Interviewer: The target is an alphaproteobacterial 8-oxo-dGTP diphosphatase: MVQKQIAAGIILHAGKILIGQRKKGKDLEFLWELPGGKLEQGETLQDCLKRELMEEMGLEVKVGSLFMQKAYDYDFGSFVINAFFAETKSFDIPKICEHEQVLWVYPKELLKYEFSPADVPIIKAYINSLEA

The starting minibinder is: MTKEEKKKFLKELKEKIKNIKDPDEAFEFMVKYLKEKNLMGYFVDDPENKLELVMLMEEYLLKQGYSSIEAMEKAIEYMRKLKKLQ

Predicted structure:
């Protein structure tokens, strides 16, 4: 019953949001997600997000406020997704180590992509917050 | 409106506010322009059309020097204000 904590980013630059497609061979392969990763011992969720984005993409981000927490149970594990706003200084993505591909998309384009189940409610809540 | 008419209107609105330095003044111009064209309902009552206005204001704010998060937050605030003025 131990839930793994995930730090995920609503990563913004110039009106676009960064999304990543999960690699072939991983759970939820080819589905889209908010970039991030699992919390490790001895770090905050914000530090986790910074570390994961640097490791996976070479991205330096400024982490903002927590947008939403979402618990989700998959066959392969139980997770709490902690989605933070974050921002970069450019569209540059120095490397792509853990995703099939990554894209900068406008919010109006988000629902064209099939997201992992845990991320769907977060994505919909984000779009709704822009339209409210 | 047709899709083409909407694109043209948004382009015109963007051009008309781009050199206004005060965000509140730019917003007031947008409100006035929407009312003149009888388009308040068209944009405010449809989520997709409202999102187009959010994105237009966000782009304007980015050009004024706001960060990506700041521009997003301020654009949302202006659009909530727009809904109240309808």
């Amino acid at each position: 019953m131990v839930q793994k904590q995930i730090a995920a980013g609503i990563i913004l630059h110039a009106g676009k949001i960064l999304i990543g497609q999960r690699k072939k061979g991983k759970d939820l392969e080819f589905l889209w997600e908010l970039p991030g990763g699992k919390l490790e011992q001895g770090e905050t969720l914000q530090d986790c997000l910074k570390r994961e984005l640097m490791e996976e993409m070479g991205l330096e981000v400024k982490v903002g406020s927590l947008f939403m927490q979402k618990a989700y149970d998959y066959d392969f594990g139980s997770f709490v997704i902690n989605a933070f706003f974050a921002e970069t200084k450019s569209f540059d993505i120095p490397k792509i180590c853990e995703h099939e591909q990554v894209l900068w998309v406008y919010p109006k384009e988000l629902l064209k992509y099939e997201f992992s189940p845990a991320d769907v409610p977060i994505i919909k809540a984000y779009i709704n917050s822009l339209e409210a | 409106m047709t899709k083409e008419e909407k694109k043209k209107f948004l382009k015109e609105l963007k051009e008309k506010i781009k050199n206004i330095k005060d965000p509140d003044e730019a917003f007031e111009f947008m409100v006035k322009y929407l009312k003149e064209k009888n388009l308040m309902g068209y944009f405010v009552d449809d989520p997709e059309n409202k999102l187009e206005l959010v994105m237009l204001m966000e782009e304007y704010l980015l050009k004024q020097g706001y960060s990506s998060i700041e521009a997003m937050e301020k654009a949302i605030e202006y659009m909530r204000k727009l809904k109240k003025l309808q």

Where do they meet?

Designer: Binder helix 4 faces target Tyr106, Pro107, Lys108, Leu130 and Glu131. Helix 5 and the preceding loop lie against target Leu12, Ala14, Phe85 through Glu87, Tyr126 and Leu130. All structures and binding effects here are predictions and may be mistaken. Each candidate mutates the template, our best binder so far.

Interviewer: Is p.Ser67Tyr/p.Arg80Ile bad news for binding?

Designer: Yes, very bad news, as predicted. Loop residue Ser67 hydrogen-bonds to target Glu87, while Arg80 grazes target Ala132. The candidate has no reliable pose. Tyrosine may be too long to replace serine's bond, but either mutation could be responsible.

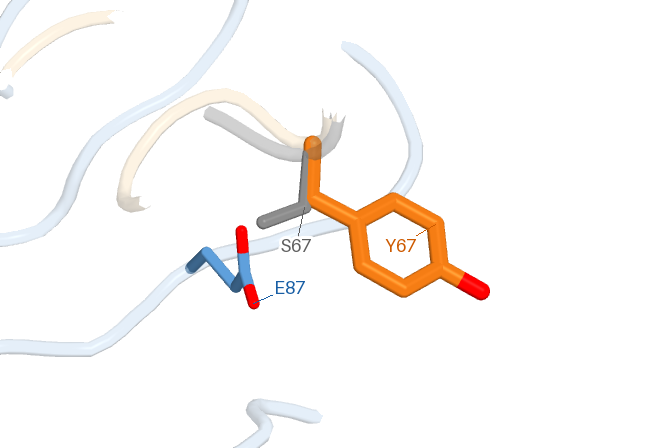
p.Ser67Tyr overlaid on the template's pose by target Glu87, with the old side chain gray, the new orange and target residues blue. Dashes in these pictures mark polar contacts in a single prediction; a bond that most other predictions lack is treated as absent in the text.

Interviewer: Tell me whether p.Ile69Thr affects binding.

Designer: It seems to: predicted binding weakens greatly. Ile69, in helix 5, rests on target Phe85, Ala86 and Glu87, and its backbone bonds to Glu87. Smaller, polar threonine probably covers that strand poorly, though its placement is uncertain.

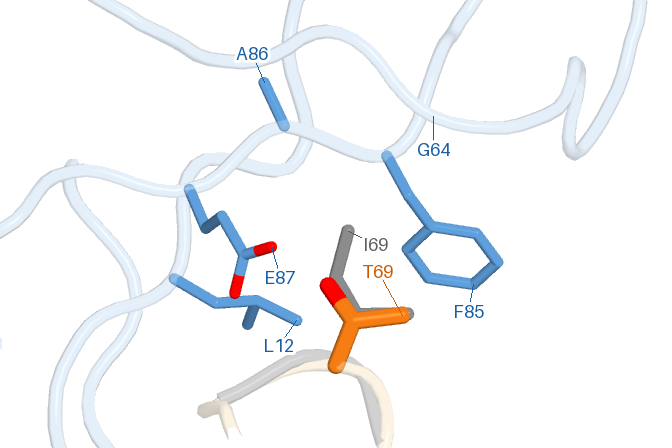
p.Ile69Thr overlaid on the template's pose near target Phe85, Ala86 and Glu87.

Interviewer: Your best estimate: does p.Leu62Met/p.Arg80Ala strengthen, weaken or preserve binding?

Designer: Weakens it sharply, by this estimate, leaving no trustworthy pose. Leu62 in helix 4 touches target Ala14, and flexible methionine may fit less snugly. But Arg80 changes too, so the blame cannot be assigned.

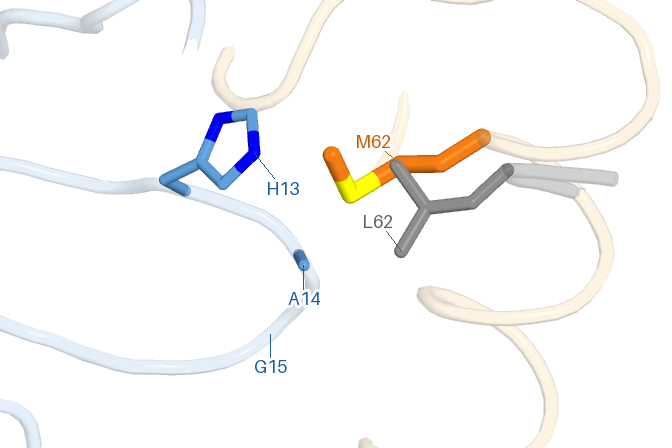
p.Leu62Met beside target His13, Ala14 and Gly15.

Interviewer: Would p.Leu51Phe be bad news?

Designer: Yes, the prediction is far worse. Leu51 in helix 4 nestles against target Pro107, Lys108 and Leu130. Phenylalanine yields no dependable pose, perhaps because a rigid ring is too bulky there.

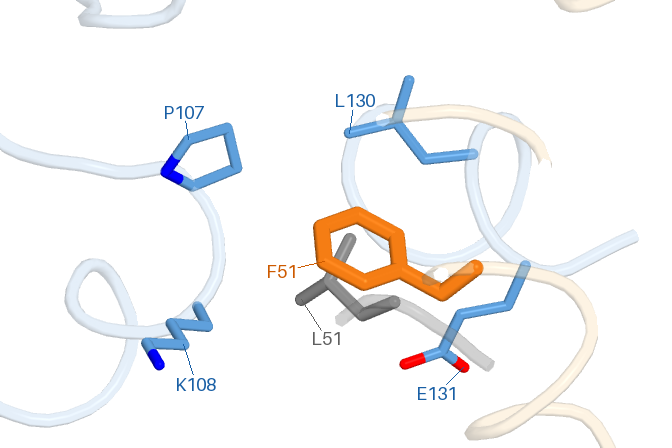
p.Leu51Phe among target Pro107, Lys108, Leu130 and Glu131.

Interviewer: Does p.Glu52Gln affect binding?

Designer: Apparently: modelled binding falls steeply, and the pose becomes uncertain. Glu52 in helix 4 forms a salt bridge with target Lys108. Glutamine keeps the shape without the charge, so I suspect it loses that attraction and offers nothing in exchange.

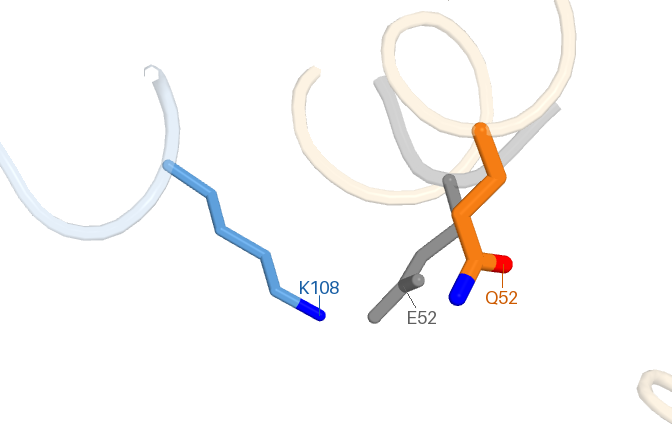
p.Glu52Gln next to target Lys108.

Interviewer: Does p.Glu52Pro/p.Ser68Glu strengthen, weaken or preserve it?

Designer: Weakens it greatly, by this estimate, with no convincing pose. Proline removes the bridging charge and may distort helix 4. Ser68 in helix 5 touches target Leu12 and bonds to Ala14's backbone and to Glu87, which could repel an incoming glutamate. Either might suffice.

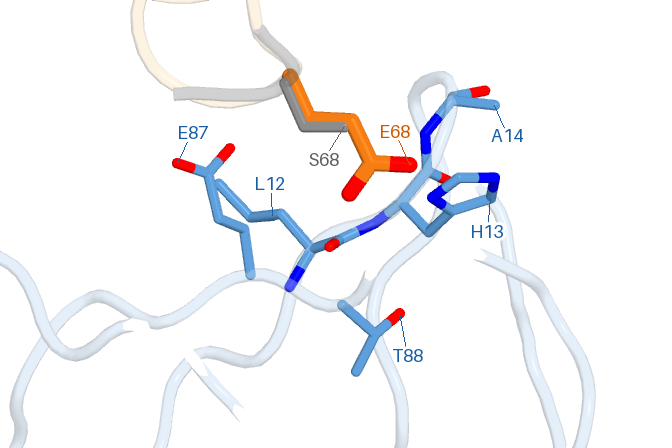
p.Ser68Glu overlaid on the template's pose near target Leu12, Ala14 and Glu87.

Interviewer: May I ask whether p.Leu39Ala/p.Met55Gln is bad news?

Designer: No, it's predicted good news, and this becomes the template. Position 39, in helix 3, has no lasting target contact either way. In helix 4, Met55 touches target Tyr106 and Lys108, whereas Gln55 keeps only Tyr106. Meanwhile Leu51 gains target Glu131, and Ser68 gains target His13. The binder may settle differently, but neither mutation can be credited alone.

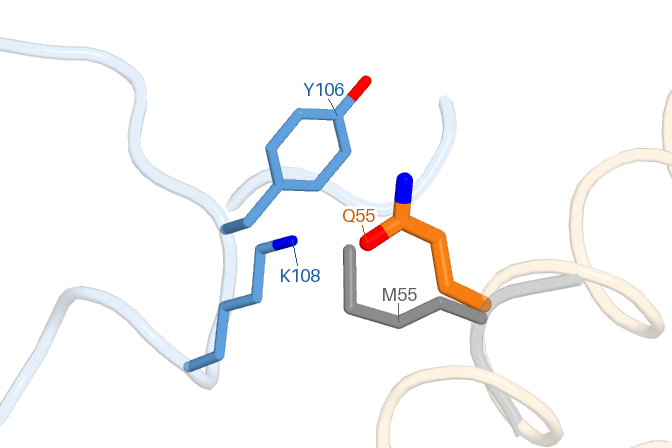
p.Met55Gln beside target Tyr106 and Lys108.

Interviewer: Tell me whether p.Glu73Gln makes a difference.

Designer: It seems to: expected binding is far weaker, with no reliable pose. Glu73 in helix 5 has no persistent target partner, so the contacts don't explain this.

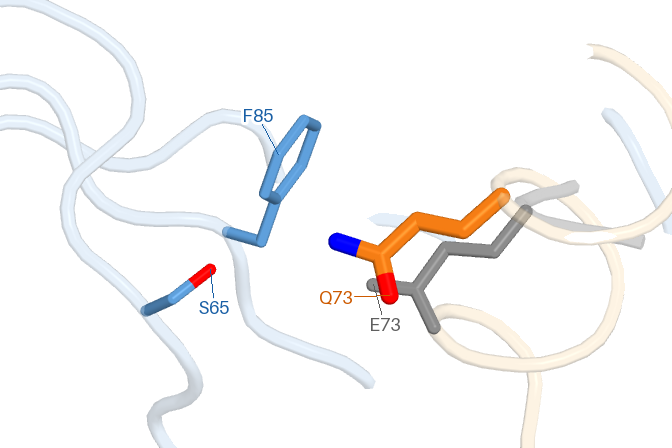
p.Glu73Gln with target Ser65 and Phe85.

Interviewer: What is your estimate for p.Lys50Arg/p.Leu51Tyr?

Designer: Weaker, by this estimate. Lys50 in helix 4 lies against target Glu131 and bonds to the backbones of Glu131 and Ala132. Arginine keeps only the bond to Glu131. Tyr51 retains target Lys108 and Leu130 but loses Glu131. The Glu52 salt bridge also goes, as do the contacts of Gln55 with target Tyr106 and Ser68 with target His13. Together, the larger side chains may nudge the helix away.

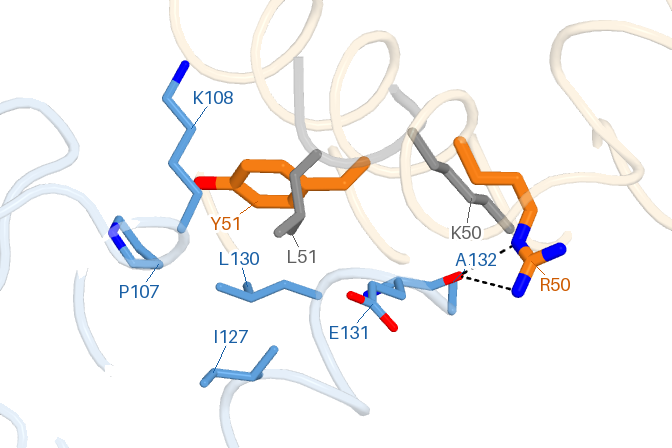
p.Lys50Arg/p.Leu51Tyr near target Lys108, Leu130, Glu131 and Ala132.

Interviewer: Is p.Glu52Trp/p.Ile76Met bad news?

Designer: No, neither good nor bad in the prediction, so the template stays. Trp52 trades the salt bridge for packing against target Lys108, which also gains a hydrogen bond from Gln55. In helix 5, Met76 keeps isoleucine's contact with target Leu130 and adds Ser129. These gains may offset the lost charge.

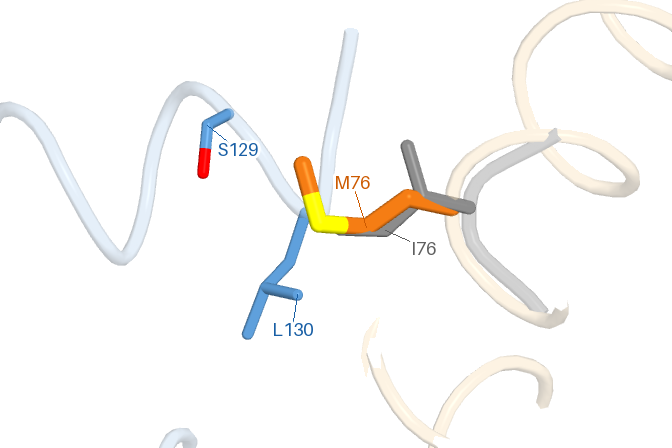
p.Ile76Met against target Ser129 and Leu130.

Interviewer: Does p.Lys50Gln affect binding?

Designer: It seems to: computed binding drops sharply, and no pose is dependable. Shorter, neutral glutamine probably cannot reproduce lysine's bonds to target Glu131 and Ala132, at the chain's acidic end.

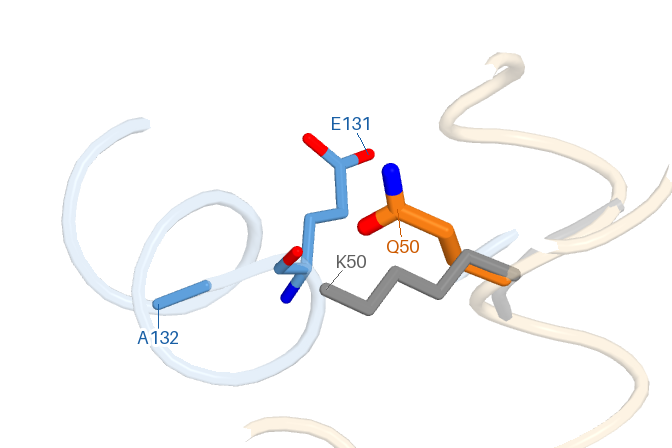
p.Lys50Gln overlaid on the template's pose beside target Glu131 and Ala132.

Interviewer: Would p.Lys50Tyr strengthen, weaken or preserve binding?

Designer: Weaken it, by this estimate. Tyrosine still lies against target Glu131 but makes neither backbone bond. Pro47 loses target Glu131, and Ser68 loses target His13. Binder Arg80 now touches target Ala132 and Lys83 bonds to Glu131's backbone, apparently without making up the loss.

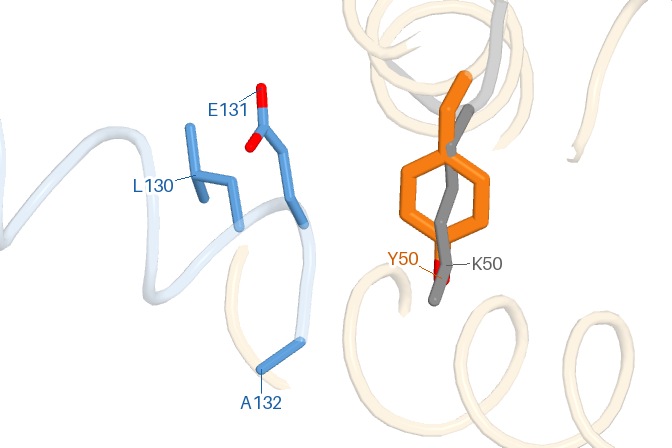
p.Lys50Tyr near target Leu130, Glu131 and Ala132.

Interviewer: Is p.Lys50Ala/p.Gln55Met bad news?

Designer: Yes, it's predicted to be far worse, with no credible pose. Alanine's side chain cannot hydrogen-bond to the target's tail, and Met55 restores the original residue beside target Tyr106. The other Lys50 substitutions make alanine my suspect, though both could contribute.

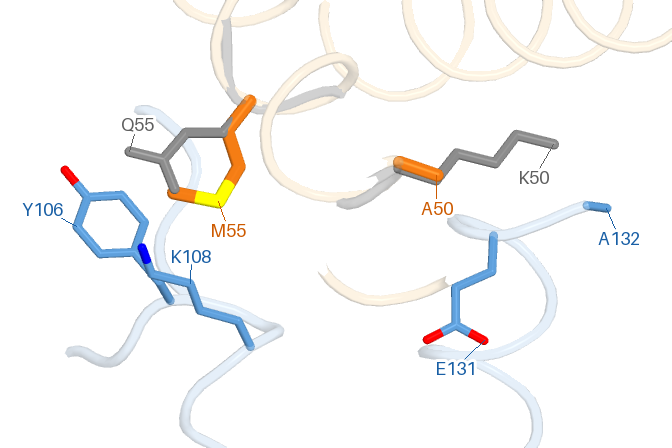
p.Lys50Ala/p.Gln55Met overlaid on the template's pose near target Tyr106, Lys108, Glu131 and Ala132.

Interviewer: Tell me whether p.Val54Ile affects binding.

Designer: It appears to: predicted binding weakens greatly. Val54 in helix 4 only brushes target Leu130. An extra carbon might crowd the interface or the binder's core, but with the pose uncertain, the contacts give no explanation.

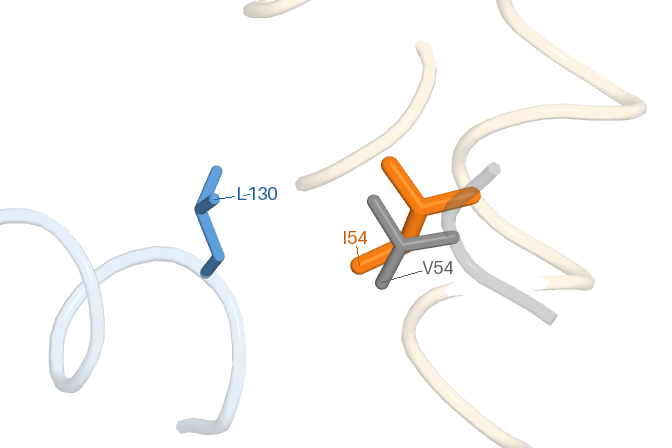
p.Val54Ile beside target Leu130.

Interviewer: What is your best estimate for p.Ser68Asn?

Designer: Stronger, by this estimate, and it becomes the template. Asparagine keeps serine's contacts with target Leu12, His13, Ala14 and Glu87. It adds packing and another hydrogen bond with Glu87, plus a bond to target Thr88's backbone. Ser67 and Ile69 lose their bonds to Glu87, but an amide that both donates and accepts, bridging two target loops, seems worth that cost.

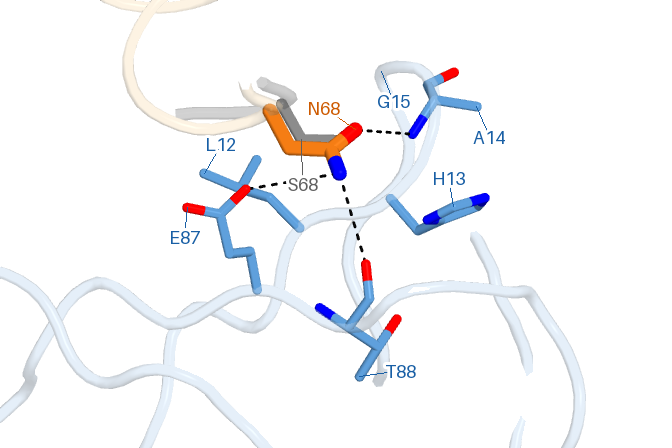
p.Ser68Asn among target Leu12, His13, Ala14, Glu87 and Thr88.

Interviewer: Would p.Glu52Asp be bad news?

Designer: No, it's good news in the prediction, and we carry it forward. Aspartate gives up glutamate's packing against target Lys108 but keeps the salt bridge, and Ile69 regains its backbone bond to target Glu87. The shorter acid may hold the charge pair with less flexibility.

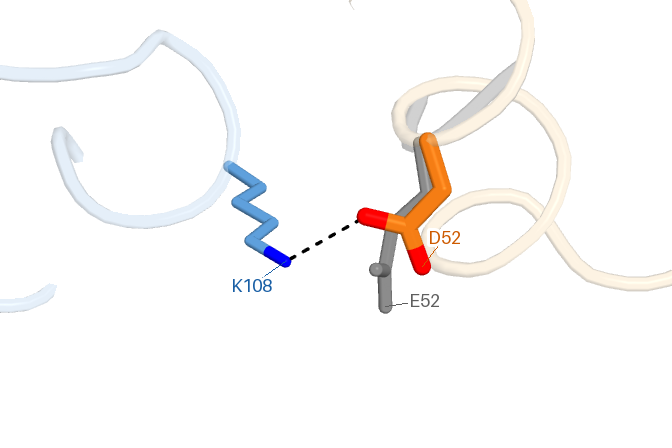
p.Glu52Asp next to target Lys108.

Interviewer: Does p.Lys50Gln/p.Met72His affect binding?

Designer: It seems to: modelled binding is far weaker. Gln50 touches target Glu131 but loses both backbone bonds. Met72 in helix 5 covers target Leu12, Phe85 and Tyr126, while histidine loses Phe85 and adds a hydrogen bond to Tyr126. That oily patch may prefer methionine, but Gln50 already fares badly alone, so histidine's share is unclear.

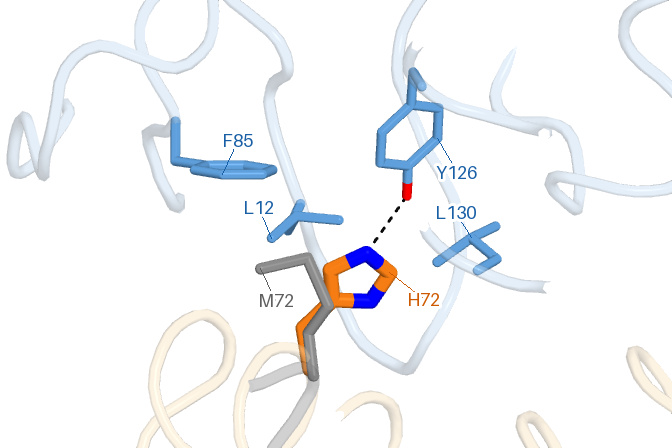
p.Met72His among target Leu12, Phe85, Tyr126 and Leu130.

Interviewer: Does p.Pro47Ala/p.Glu48Pro strengthen, weaken or preserve binding?

Designer: Weakens it, by this estimate. Ala47 touches target Glu131 as proline does, and Pro48 loses only glutamate's glancing contact with target Lys108. Those small differences explain little, though moving the proline might disturb the start of helix 4.

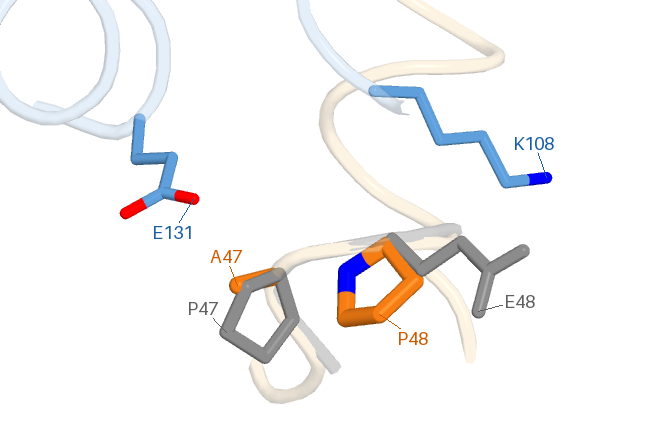
p.Pro47Ala/p.Glu48Pro near target Lys108 and Glu131.

Interviewer: May I ask whether p.Phe27Tyr is bad news?

Designer: No, predicted binding is about the same, and the template stays. Neither ring, in helix 2, keeps any target contact, so the added hydroxyl probably matters little. Binder Glu48 now rests against target Lys108, without evident benefit.

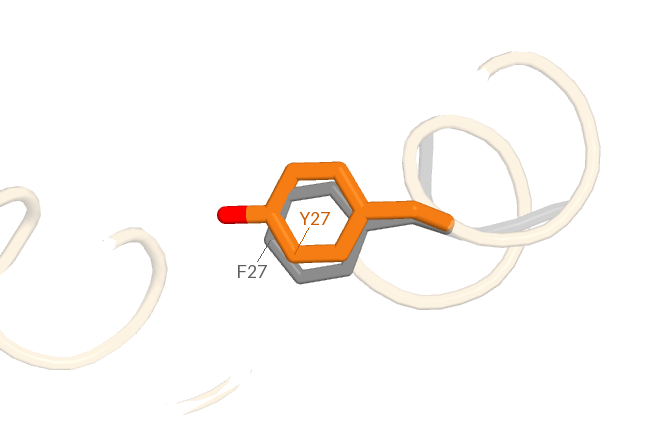
p.Phe27Tyr, with no target residue close enough to draw.

Interviewer: Which design comes out best?

Designer: The one carrying p.Leu39Ala/p.Glu52Asp/p.Met55Gln/p.Ser68Asn. It has a confidently modelled interface and is predicted to bind far better than the start.

Its sequence is: MTKEEKKKFLKELKEKIKNIKDPDEAFEFMVKYLKEKNAMGYFVDDPENKLDLVQLMEEYLLKQGYSNIEAMEKAIEYMRKLKKLQ

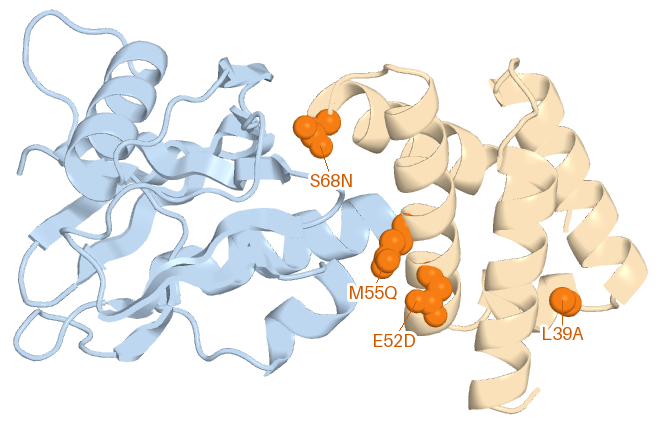
The final complex, with the target pale blue, the binder pale orange and side chains that differ from the start as orange spheres.

Interviewer: What does this target want from a binder?

Designer: The predictions favor polar anchors around a closely fitted nonpolar middle. The anchors are Lys50 for the backbone of target Glu131 and Ala132, a short acid at 52 for target Lys108, and Asn68 for target Ala14, Glu87 and Thr88. Between them, they favor aliphatic side chains: Leu51 against target Lys108 and Leu130, Ile69 on the Phe85 strand, and probably Met72 over target Leu12, Phe85 and Tyr126. Gln55 beside target Tyr106 is favored together with Ala39.

They argue against replacing Lys50, putting rings at 51, enlarging Val54, making 69 small and polar, or swapping Glu52 or Glu73 for glutamine. Extra contacts alone are no guarantee: the design the predictions favor keeps its close fit and refines its polar anchors.